# Antibody Fv variants against an IstB-like ATP binding protein

The target was an IstB-like ATP binding protein from Flavobacterium.

Target sequence: MQTDHPFHYKANIERINFDQTRNVNRNTILRLAECKFVEKNEKILITGSTGVGKSYLGSALDYQARIQGFKVNYFNNSKLFAKLKIDKADGSYLRELAKIERQDVIILDDFGLQALDSSNRITLLEIIEDRHNNGSIIVISQIPEHGLYDIIGEKTITDAILDRLINESQRIELHGESMRKKRGINKG

Starting Fv, numbered sequentially along each chain: VH: EVQLVQSGAEVKKPGESLKISCRGSGYTFTSYTIGWVRQMPGKGLEWMGIIYPRLSLTRYSPSFQGQVTISADKSINTAYLQWSSLKASDTAMYYCARDLHKFRLGFPAFGYWGQGTLVTVSS VL: DIQMTQSPSSLSASVGDRVTITCRASQSIYGALNWYQQKPGKTPKLLIYAASTLQSGVPSRFSGSGSGTDFTLTISSLQPEDFATYYCQQTYSNGPFSFGQGTKVEIK

Predicted complex (target, then binder):
């Protein structure tokens, strides 16, 4: 029934290994492609600057999980949280959250934590808490890996989110300079 | 069966400390927020604050920030409300209440209530 | 802070009457409103959450409506056990989660 999920691009994990993830440990990518993180309800945090292949890696993991029979939903971050805020206010949140809970993996693309208001930060933490026992989440973030540690502080909603994303996830940082150096040769 | 059992009534003098408790049973304690509600004699309900025990995340009403401490001991499924120095104006009934839905930190619906703890503070 | 104002502060009614209690928020809370019942000397009881969702075990004569700033609790046919004080509570976002001041429903 959900075979009609948008297939604008079906990423090949093998192509990721050769072209877009050379600055990431190859064995790490291959282990992720086995999708054991799904069985363990683990979190994946993909970071790096624009143009470094973050969304391609996320799409490849999406595809790998689907061909292995896992249920996956891929979300645009801002659209999801705008909808969920309305759902919480009109009483439909639990029904909509149950739809998310039935997924083995959810993927949040274009994540910008600083763009979330306080209500949406709470919603994100609620989703993260739900995933702890019920499934996996992949977050594709624009925050560089080295900058994430500077945000962790006192226990607040924001600090709780970042602690979960940094300390309870497998983190993958894609290096932007490597990708630009490859393309720079061709630009001449 | 979900139950919240609160500690017994207290009679105190101004300036004394107090810690009252709310023990949850019949559910996974750490997955649900616990709120504290004050009711002064003959008055309405006042939300004091909330705790999400798994992460020890607390939020307080501005009226109670700095006036009380909310905490939890996950090992014995118990939430606490604590004063370091009681005032006569703290005389009230205090309720704990649990949110209906697990993993909810905002938008609570307090569907399960403790029996209340009467605190009397008088010289 | 979001202030909640209930109307009326008290009312007298007879068994069988239709009773309507209103609650107004100082700003939009969309549908993030709960209704509670408290009988003298008893603990509060949740009746309705998310403006209109009836809590399990609550009689169908209770209903809630409204969104935004204006909300109504209706008891379609008042019963002897319904004489109590009723509170609304806004639960929008991450707090504070303020209550209204209460509406006492008394026997006429």
């Amino acid at each position: 029934m959900q075979t009609d999920h948008p297939f604008h691009y079906k990423a090949n994990i093998e192509r990721i290994n050769f072209d877009q993830t050379r600055n990431v440990n190859r064995n790490t990518i291959l282990r992720l492609a086995e999708c054991k993180f799904v069985e363990k309800n683990e979190k994946i945090l993909i970071t790096g600057s624009t143009g470094v292949g973050k969304s391609y890696l996320g799409s490849a993991l999406d595809y790998q999980a689907r061909i292995q029979g896992f249920k996956v939903n891929y979300f645009n971050n801002s659209k999801l949280f705008a909808k969920l805020k309305i759902d919480k206010a009109d009483g439909s949140y639990l029904r909509e959250l149950a739809k998310i809970e039935r997924q083995d993996v959810i993927i949040l693309d274009d994540f910008g934590l600083q763009a979330l208001d306080s209500s949406n930060r709470i919603t994100l933490l609620e989703i993260i808490e739900d995933r702890h026992n019920n499934g996996s989440i992949i977050v594709i973030s624009q925050i560089p890996e080295h900058g994430l540690y500077d945000i962790i502080g006192e226990k607040t909603i924001t600090d709780a989110i970042l602690d979960r994303l940094i300390n309870e996830s497998q983190r993958i940082e894609l290096h932007g300079e490597s990708m630009r150096k490859k393309r720079g040769i061709n630009k001449g | 069966e979900v139950q919240l059992v609160q500690s017994g009534a207290e009679v105190k003098k101004p300036g004394e400390s107090l810690k009252i408790s709310c023990r949850g049973s019949g559910y996974t304690f750490t997955s649900y927020t616990i709120g504290w509600v004050r009711q002064m004699p003959g008055k309405g309900l006042e939300w004091m604050g909330i705790i999400y025990p798994r992460l020890s995340l607390t939020r307080y009403s501005p009226s109670f920030q700095g006036q009380v401490t909310i905490s939890a001991d996950k090992s014995i499924n118990t939430a606490y409300l604590q004063w370091s120095s009681l005032k006569a104006s703290d005389t009230a009934m205090y309720y704990c209440a649990r949110d209906l839905h697990k993993f909810r930190l905002g938008f609570p619906a307090f569907g399960y209530w403790g029996q209340g703890t009467l605190v009397t503070v008088s010289s | 802070d979001i202030q909640m104002t209930q109307s009326p502060s008290s009312l007298s009614a007879s068994v069988g009457d239709r009773v309507t209690i209103t609650c107004r928020a100082s700003q939009s809370i969309y549908g993030a409103l709960n209704w509670y019942q408290q009988k003298p000397g008893k603990t509060p009881k949740l009746l309705i959450y998310a403006a209109s969702t009836l809590q399990s075990g609550v009689p169908s004569r209770f209903s809630g409506s409204g969104s935004g700033t204006d909300f109504t609790l209706t008891i379609s046919s008042l019963q002897p056990e319904d004489f109590a004080t009723y509170y609304c509570q806004q639960t929008y976002s991450n707090g504070p989660f303020s209550f209204g001041q209460g509406t006492k429903v008394e026997i006429k």

All structures and effects on binding reported here were computed, and none was measured in an experiment.

## The heavy-chain CDR-H2 and CDR-H3 loops

What heavy-chain L55V did to predicted binding was weaken it greatly. In the starting design, Leu55 of CDR-H2 rested against target Leu125 and Glu129, whereas the mutant could not be placed reliably on the target. Valine is shorter and branches closer to the backbone, so it may have failed to reach this surface.

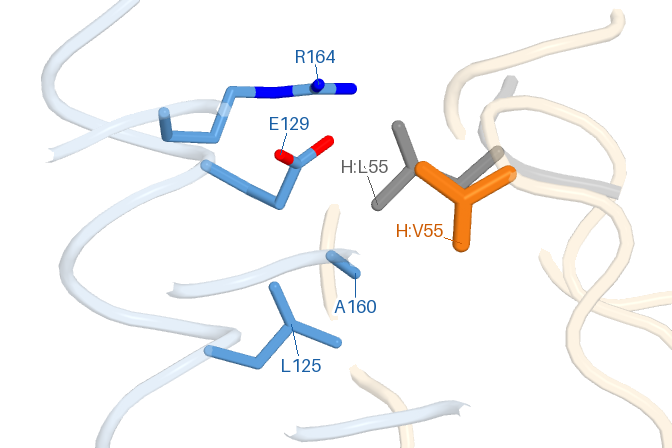
Heavy-chain L55V near target Leu125, Glu129, Ala160 and Arg164, with the old side chain gray, the new one orange and the target's residues blue. These views use one predicted model apiece and draw its polar contacts as dashes; the text goes by what most predictions agree on, which may be fewer bonds.

The bottom line on heavy-chain R104V was far poorer predicted binding. Arg104 in CDR-H3 had formed a salt bridge with target Glu126, and no dependable binding mode emerged without it. Valine has neither the length nor the positive charge for that pairing, which probably explained the loss.

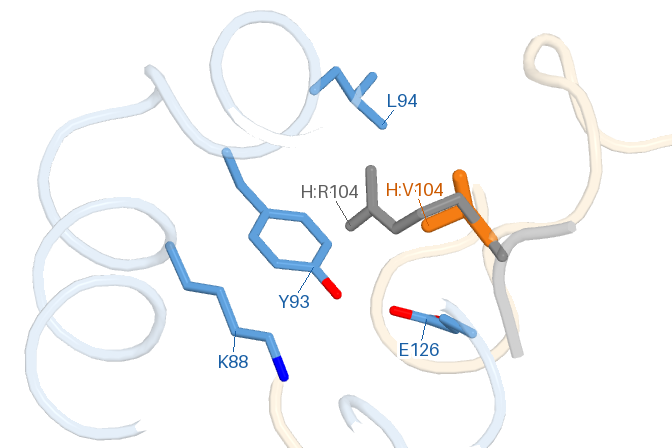
Heavy-chain R104V with target Lys88, Tyr93, Leu94 and Glu126.

With heavy-chain L105Y, predicted affinity worsened sharply. Leu105 had lain against target Leu125 and Glu126, and its backbone had hydrogen-bonded to Glu126. The mutant's position on the target was uncertain, but a rigid ring with a polar tip may have fitted poorly in the space leucine occupied.

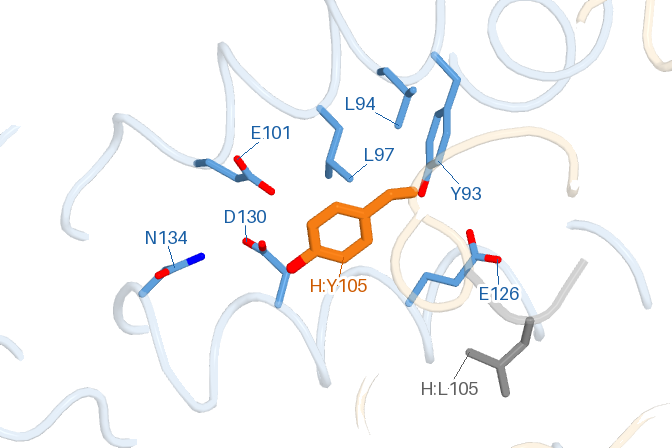
Heavy-chain L105Y, laid onto the earlier design's pose, near target Leu94, Leu97, Glu126 and Asp130.

Heavy-chain L55A was predicted to weaken binding severely. Alanine removed most of the side chain that had met target Leu125 and Glu129, and the modelled complex was again unreliable. Together with the valine mutant, this suggested that the position needed leucine's hydrophobic reach.

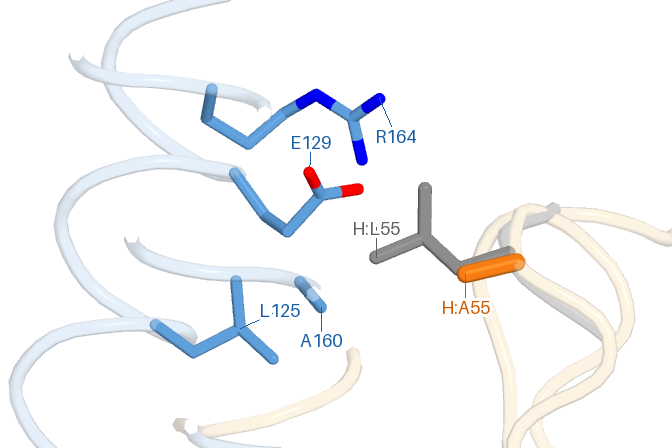
Heavy-chain L55A, overlaid on the earlier design's pose, with target Leu125, Glu129, Ala160 and Arg164.

## Light-chain CDR-L1 and CDR-L3, with accompanying heavy-chain sites

For heavy-chain Y52Q with light-chain G31L, the result was much poorer predicted binding. Heavy-chain Tyr52 had both touched and hydrogen-bonded to target Glu129, while light-chain Gly31 had made no consistent contact. The mutant yielded no trustworthy arrangement, so the loss could not be assigned to either replacement, and the starting sequence remained the working design.

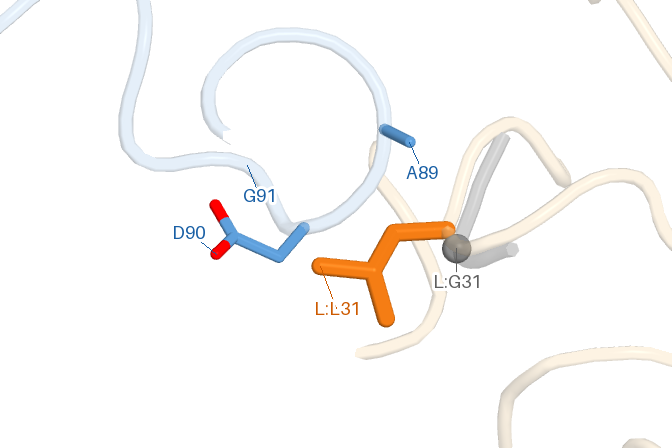
Light-chain G31L, laid onto the earlier design's pose, beside target Ala89, Asp90 and Gly91.

Light-chain G31S and N94L were tested together, and predicted affinity improved. Ser31 added a hydrogen bond to the backbone of target Gly91. Light-chain Leu94 lay against target Ile122 as the asparagine had, but offered it a hydrophobic partner.

On the heavy chain, Arg54 gained a hydrogen bond to target His132, Leu55 met target Arg164, and Arg104 reached target Leu97. Either replacement could have produced the improvement, and both entered the working design.

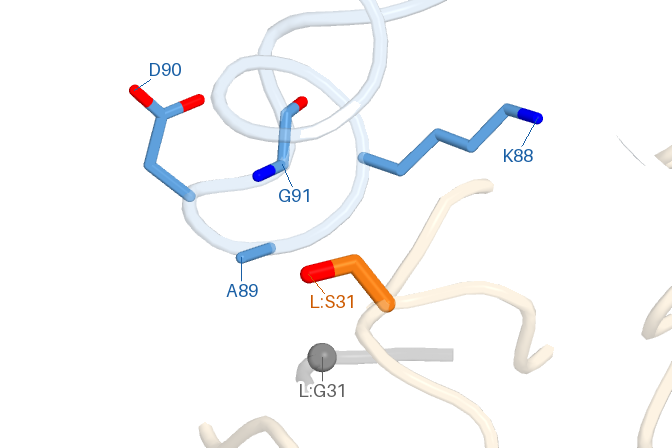
Light-chain G31S with target Lys88, Ala89, Asp90 and Gly91.

## CDR-H3 and light-chain position 30

What heavy-chain G106F did to modelled binding was strengthen it. Gly106 had contributed only a backbone hydrogen bond to target Glu126. Phenylalanine kept that bond and set its ring against target Lys88, Tyr93, Ser119 and Ile122, apparently filling space that glycine had left empty.

Its heavy-chain neighbors adjusted. Phe103 left target Asp130 and touched Leu125 and Glu126, while Arg104 exchanged salt bridges with target Glu101 and Glu126 for one with Asp130. G106F was carried forward.

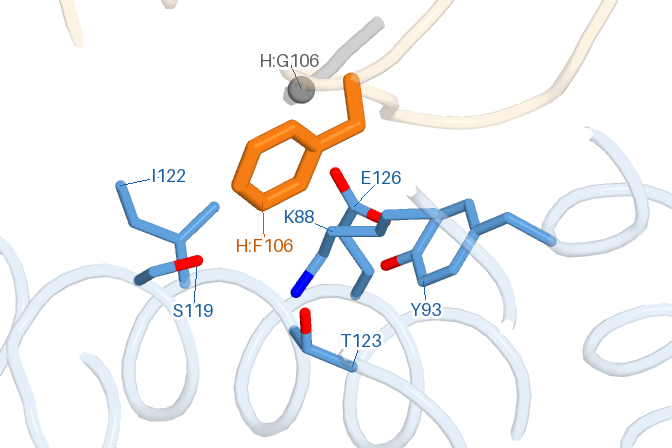
Heavy-chain G106F among target Lys88, Tyr93, Ser119, Ile122, Thr123 and Glu126.

The bottom line on heavy-chain D99N with light-chain Y30G was improved predicted binding. Heavy-chain position 99 had no stable contact with the target before or after. Light-chain Tyr30 had rested on target Ala89, which glycine only grazed.

Elsewhere on the heavy chain, His101 came to lie against target Leu94, Leu55 shifted from target Glu129 to Ala160, and Arg54 shifted from target His132 to Glu129. Tyr52 lost its packing against Glu129 but kept the hydrogen bond. The contacts at the replaced sites did not explain the gain, although removing a charge or a bulky ring may have let the loops settle differently. Both replacements joined the working design.

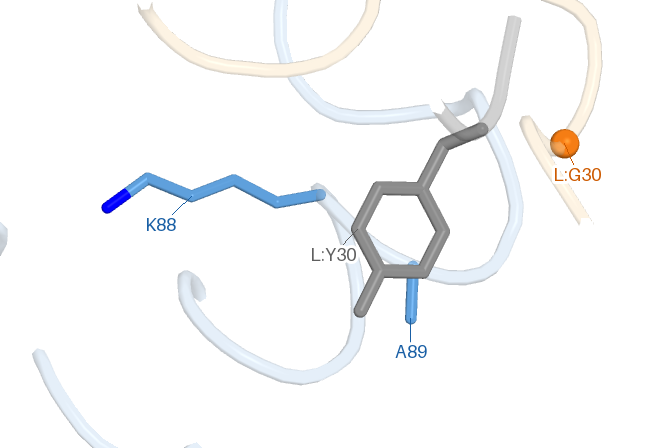
Light-chain Y30G beside target Lys88 and Ala89.

When heavy-chain R104H was combined with heavy-chain F107Y, predicted affinity fell steeply. In the working design, Arg104 lay along target Leu94, Leu97 and Glu126 and formed salt bridges with both Glu126 and Asp130. Histidine preserved the packing but made only hydrogen bonds, to target Glu101 and Glu126.

Heavy-chain Phe107 had touched target Lys88, Tyr93 and Leu94. Tyrosine lost Leu94 and added a hydrogen bond to the Lys88 backbone. Losing the charge pairing was a plausible cause, consistent with R104V, but the two replacements were not separated.

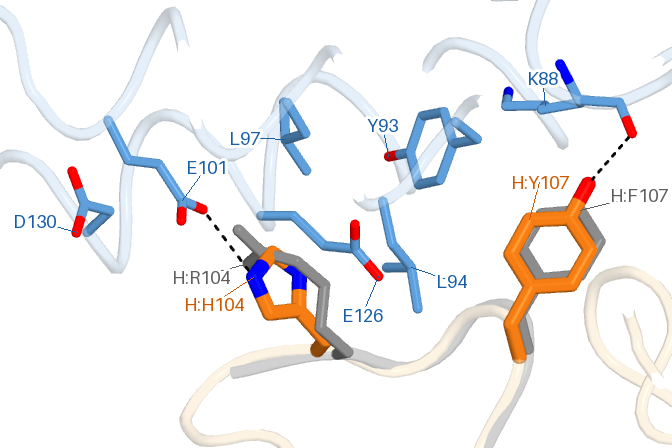
Heavy-chain R104H and F107Y with target Lys88, Tyr93, Leu94, Leu97, Glu101, Glu126 and Asp130.

Heavy-chain L105H with light-chain G30M was predicted to weaken binding greatly. Heavy-chain Leu105 by then rested on target Ile122, and histidine retained both that contact and the backbone hydrogen bond to target Glu126. Light-chain Met30 reached target Ala89 and Asp90, where glycine had made scant contact.

However, heavy-chain Arg104 lost its salt bridge with Glu126, and heavy-chain Leu57 left target Ile157. A polar ring may have suited the hydrophobic Ile122 poorly and disturbed the loop, though a cost from the methionine could not be excluded.

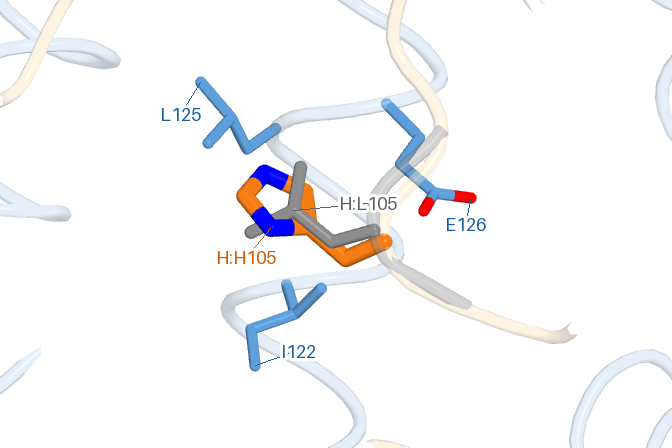
Heavy-chain L105H near target Ile122, Leu125 and Glu126.

For heavy-chain H101G with heavy-chain R104V, the outcome was far poorer predicted binding. Glycine gave up the contact between His101 and target Leu94. Val104 only brushed target Leu94 and Glu126, losing the contact with Leu97 and the salt bridges to Glu126 and Asp130. Because R104V alone had been strongly unfavorable in the starting design, it probably accounted for much of this loss, while the effect of H101G remained unresolved.

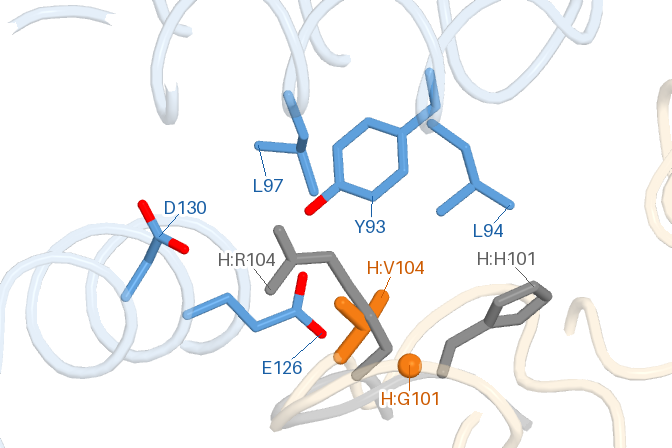
Heavy-chain R104V and H101G with target Tyr93, Leu94, Leu97, Glu126 and Asp130.

## Sites near target Glu129, Ile157 and Lys88 to Gly91

With heavy-chain F103N and light-chain Y92W, predicted affinity was maintained. Heavy-chain Asn103 touched target Glu129 as phenylalanine had, and added hydrogen bonds to the Glu129 backbone and to target Asp130. Light-chain Trp92 lay against target Lys88 and Ala89, which tyrosine had hardly reached. The added contacts brought no net benefit, perhaps because the new hydrogen bonds merely replaced bonds to water. The working design was unchanged.

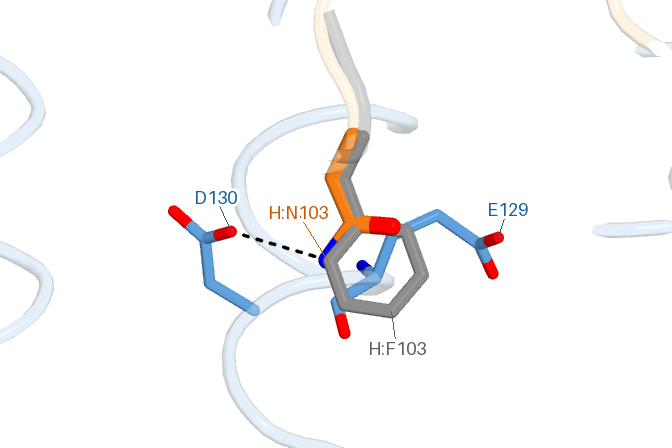
Heavy-chain F103N beside target Glu129 and Asp130.

What heavy-chain L57I with light-chain Y92Q did to predicted binding was leave it essentially as it was. Heavy-chain Ile57 preserved leucine's hydrophobic contact with target Ile157. Light-chain Gln92 lost the faint contact of tyrosine with target Lys88 and Ala89. The similar results with tryptophan and glutamine suggested that light-chain position 92 contributed little, and neither replacement was retained.

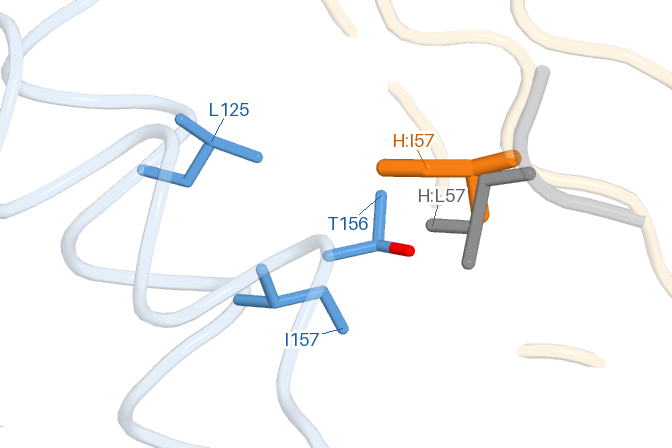
Heavy-chain L57I with target Leu125, Thr156 and Ile157.

The bottom line on heavy-chain Y52H with light-chain S31I was little change in predicted binding. Heavy-chain His52 lost the hydrogen bond to target Glu129, and heavy-chain Arg54 no longer packed against that residue. Light-chain Ile31 settled against target Gly91, which serine by then only skimmed.

The effects may have offset each other, or both may have been small. Either way, the Tyr52 hydrogen bond appeared dispensable in this combination, and a bulky residue was tolerated at light-chain position 31. The mutant was not adopted.

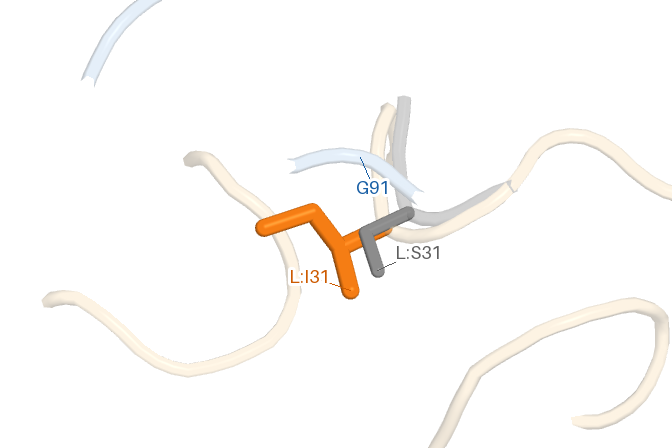
Light-chain S31I next to target Gly91.

## CDR-H3 positions 105 and 107

Heavy-chain L105Y was paired with heavy-chain F107Y, and predicted affinity worsened greatly. Tyr105 kept leucine's contact with target Ile122 and the backbone hydrogen bond to target Glu126. Tyr107 still touched target Lys88 and hydrogen-bonded to its backbone, but lost the contacts that phenylalanine had made with target Tyr93 and Leu94.

The extra hydroxyl may have drawn the ring away from that hydrophobic surface. However, L105Y had already been strongly unfavorable alone, and F107Y was never tested by itself, so its share of the loss was uncertain.

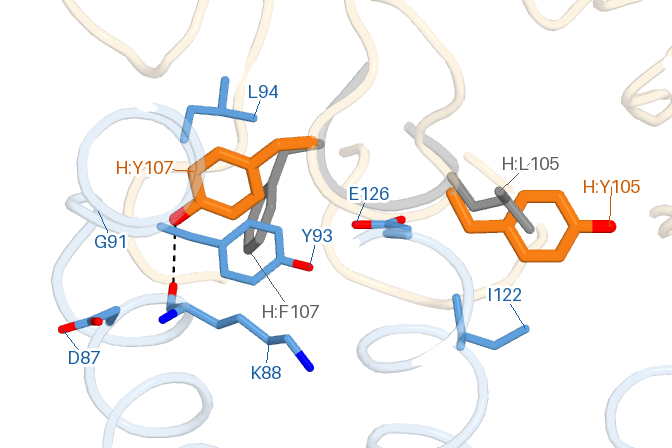
Heavy-chain F107Y and L105Y with target Lys88, Tyr93, Leu94, Ile122 and Glu126.

## The final design and the target's preferences

The best design carried heavy-chain D99N and G106F with light-chain Y30G, G31S and N94L. It was predicted to bind far better than the starting Fv, and its interface was modelled with confidence.

Final sequence: VH: EVQLVQSGAEVKKPGESLKISCRGSGYTFTSYTIGWVRQMPGKGLEWMGIIYPRLSLTRYSPSFQGQVTISADKSINTAYLQWSSLKASDTAMYYCARNLHKFRLFFPAFGYWGQGTLVTVSS VL: DIQMTQSPSSLSASVGDRVTITCRASQSIGSALNWYQQKPGKTPKLLIYAASTLQSGVPSRFSGSGSGTDFTLTISSLQPEDFATYYCQQTYSLGPFSFGQGTKVEIK

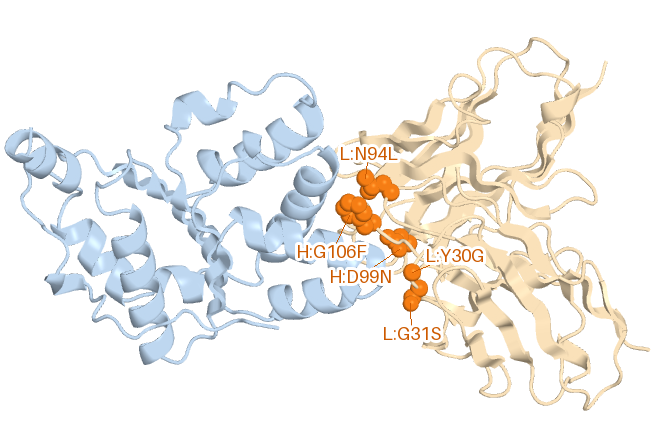
The whole final complex, with the target pale blue, the binder pale orange and the side chains that differ from the start shown as orange spheres.

The predictions favored a CDR-H3 that combined a long, positive side chain with hydrophobic packing. Heavy-chain Arg104 paired with target Glu126 and Asp130 while lying along Leu94 and Leu97. Heavy-chain Leu105, Phe106 and Phe107 covered the target surface formed by Lys88, Tyr93, Leu94, Ser119 and Ile122, and the backbone at positions 105 and 106 bonded to Glu126. Phenylalanine at 106 was the only improvement traced to a single replacement.

In CDR-H2, the models favored leucine at heavy-chain position 55, against target Leu125 and Ala160, while heavy-chain Arg54 paired with target Glu129 despite lying close to the like-charged Arg164. Light-chain Leu94 against target Ile122, light-chain Gly30 and Ser31, and heavy-chain Asn99 were favored only as members of pairs. Heavy-chain positions 52, 57 and 103 and light-chain positions 31 and 92 accepted some variation in the combinations tried.

The predictions argued against shortening heavy-chain Leu55, removing the charge of Arg104, or placing a polar ring at 105 and, less certainly, at 107. Additional hydrogen bonds did not by themselves improve predicted binding, and those seen with His104 and Tyr107 did not make up for the salt bridges and hydrophobic contacts lost.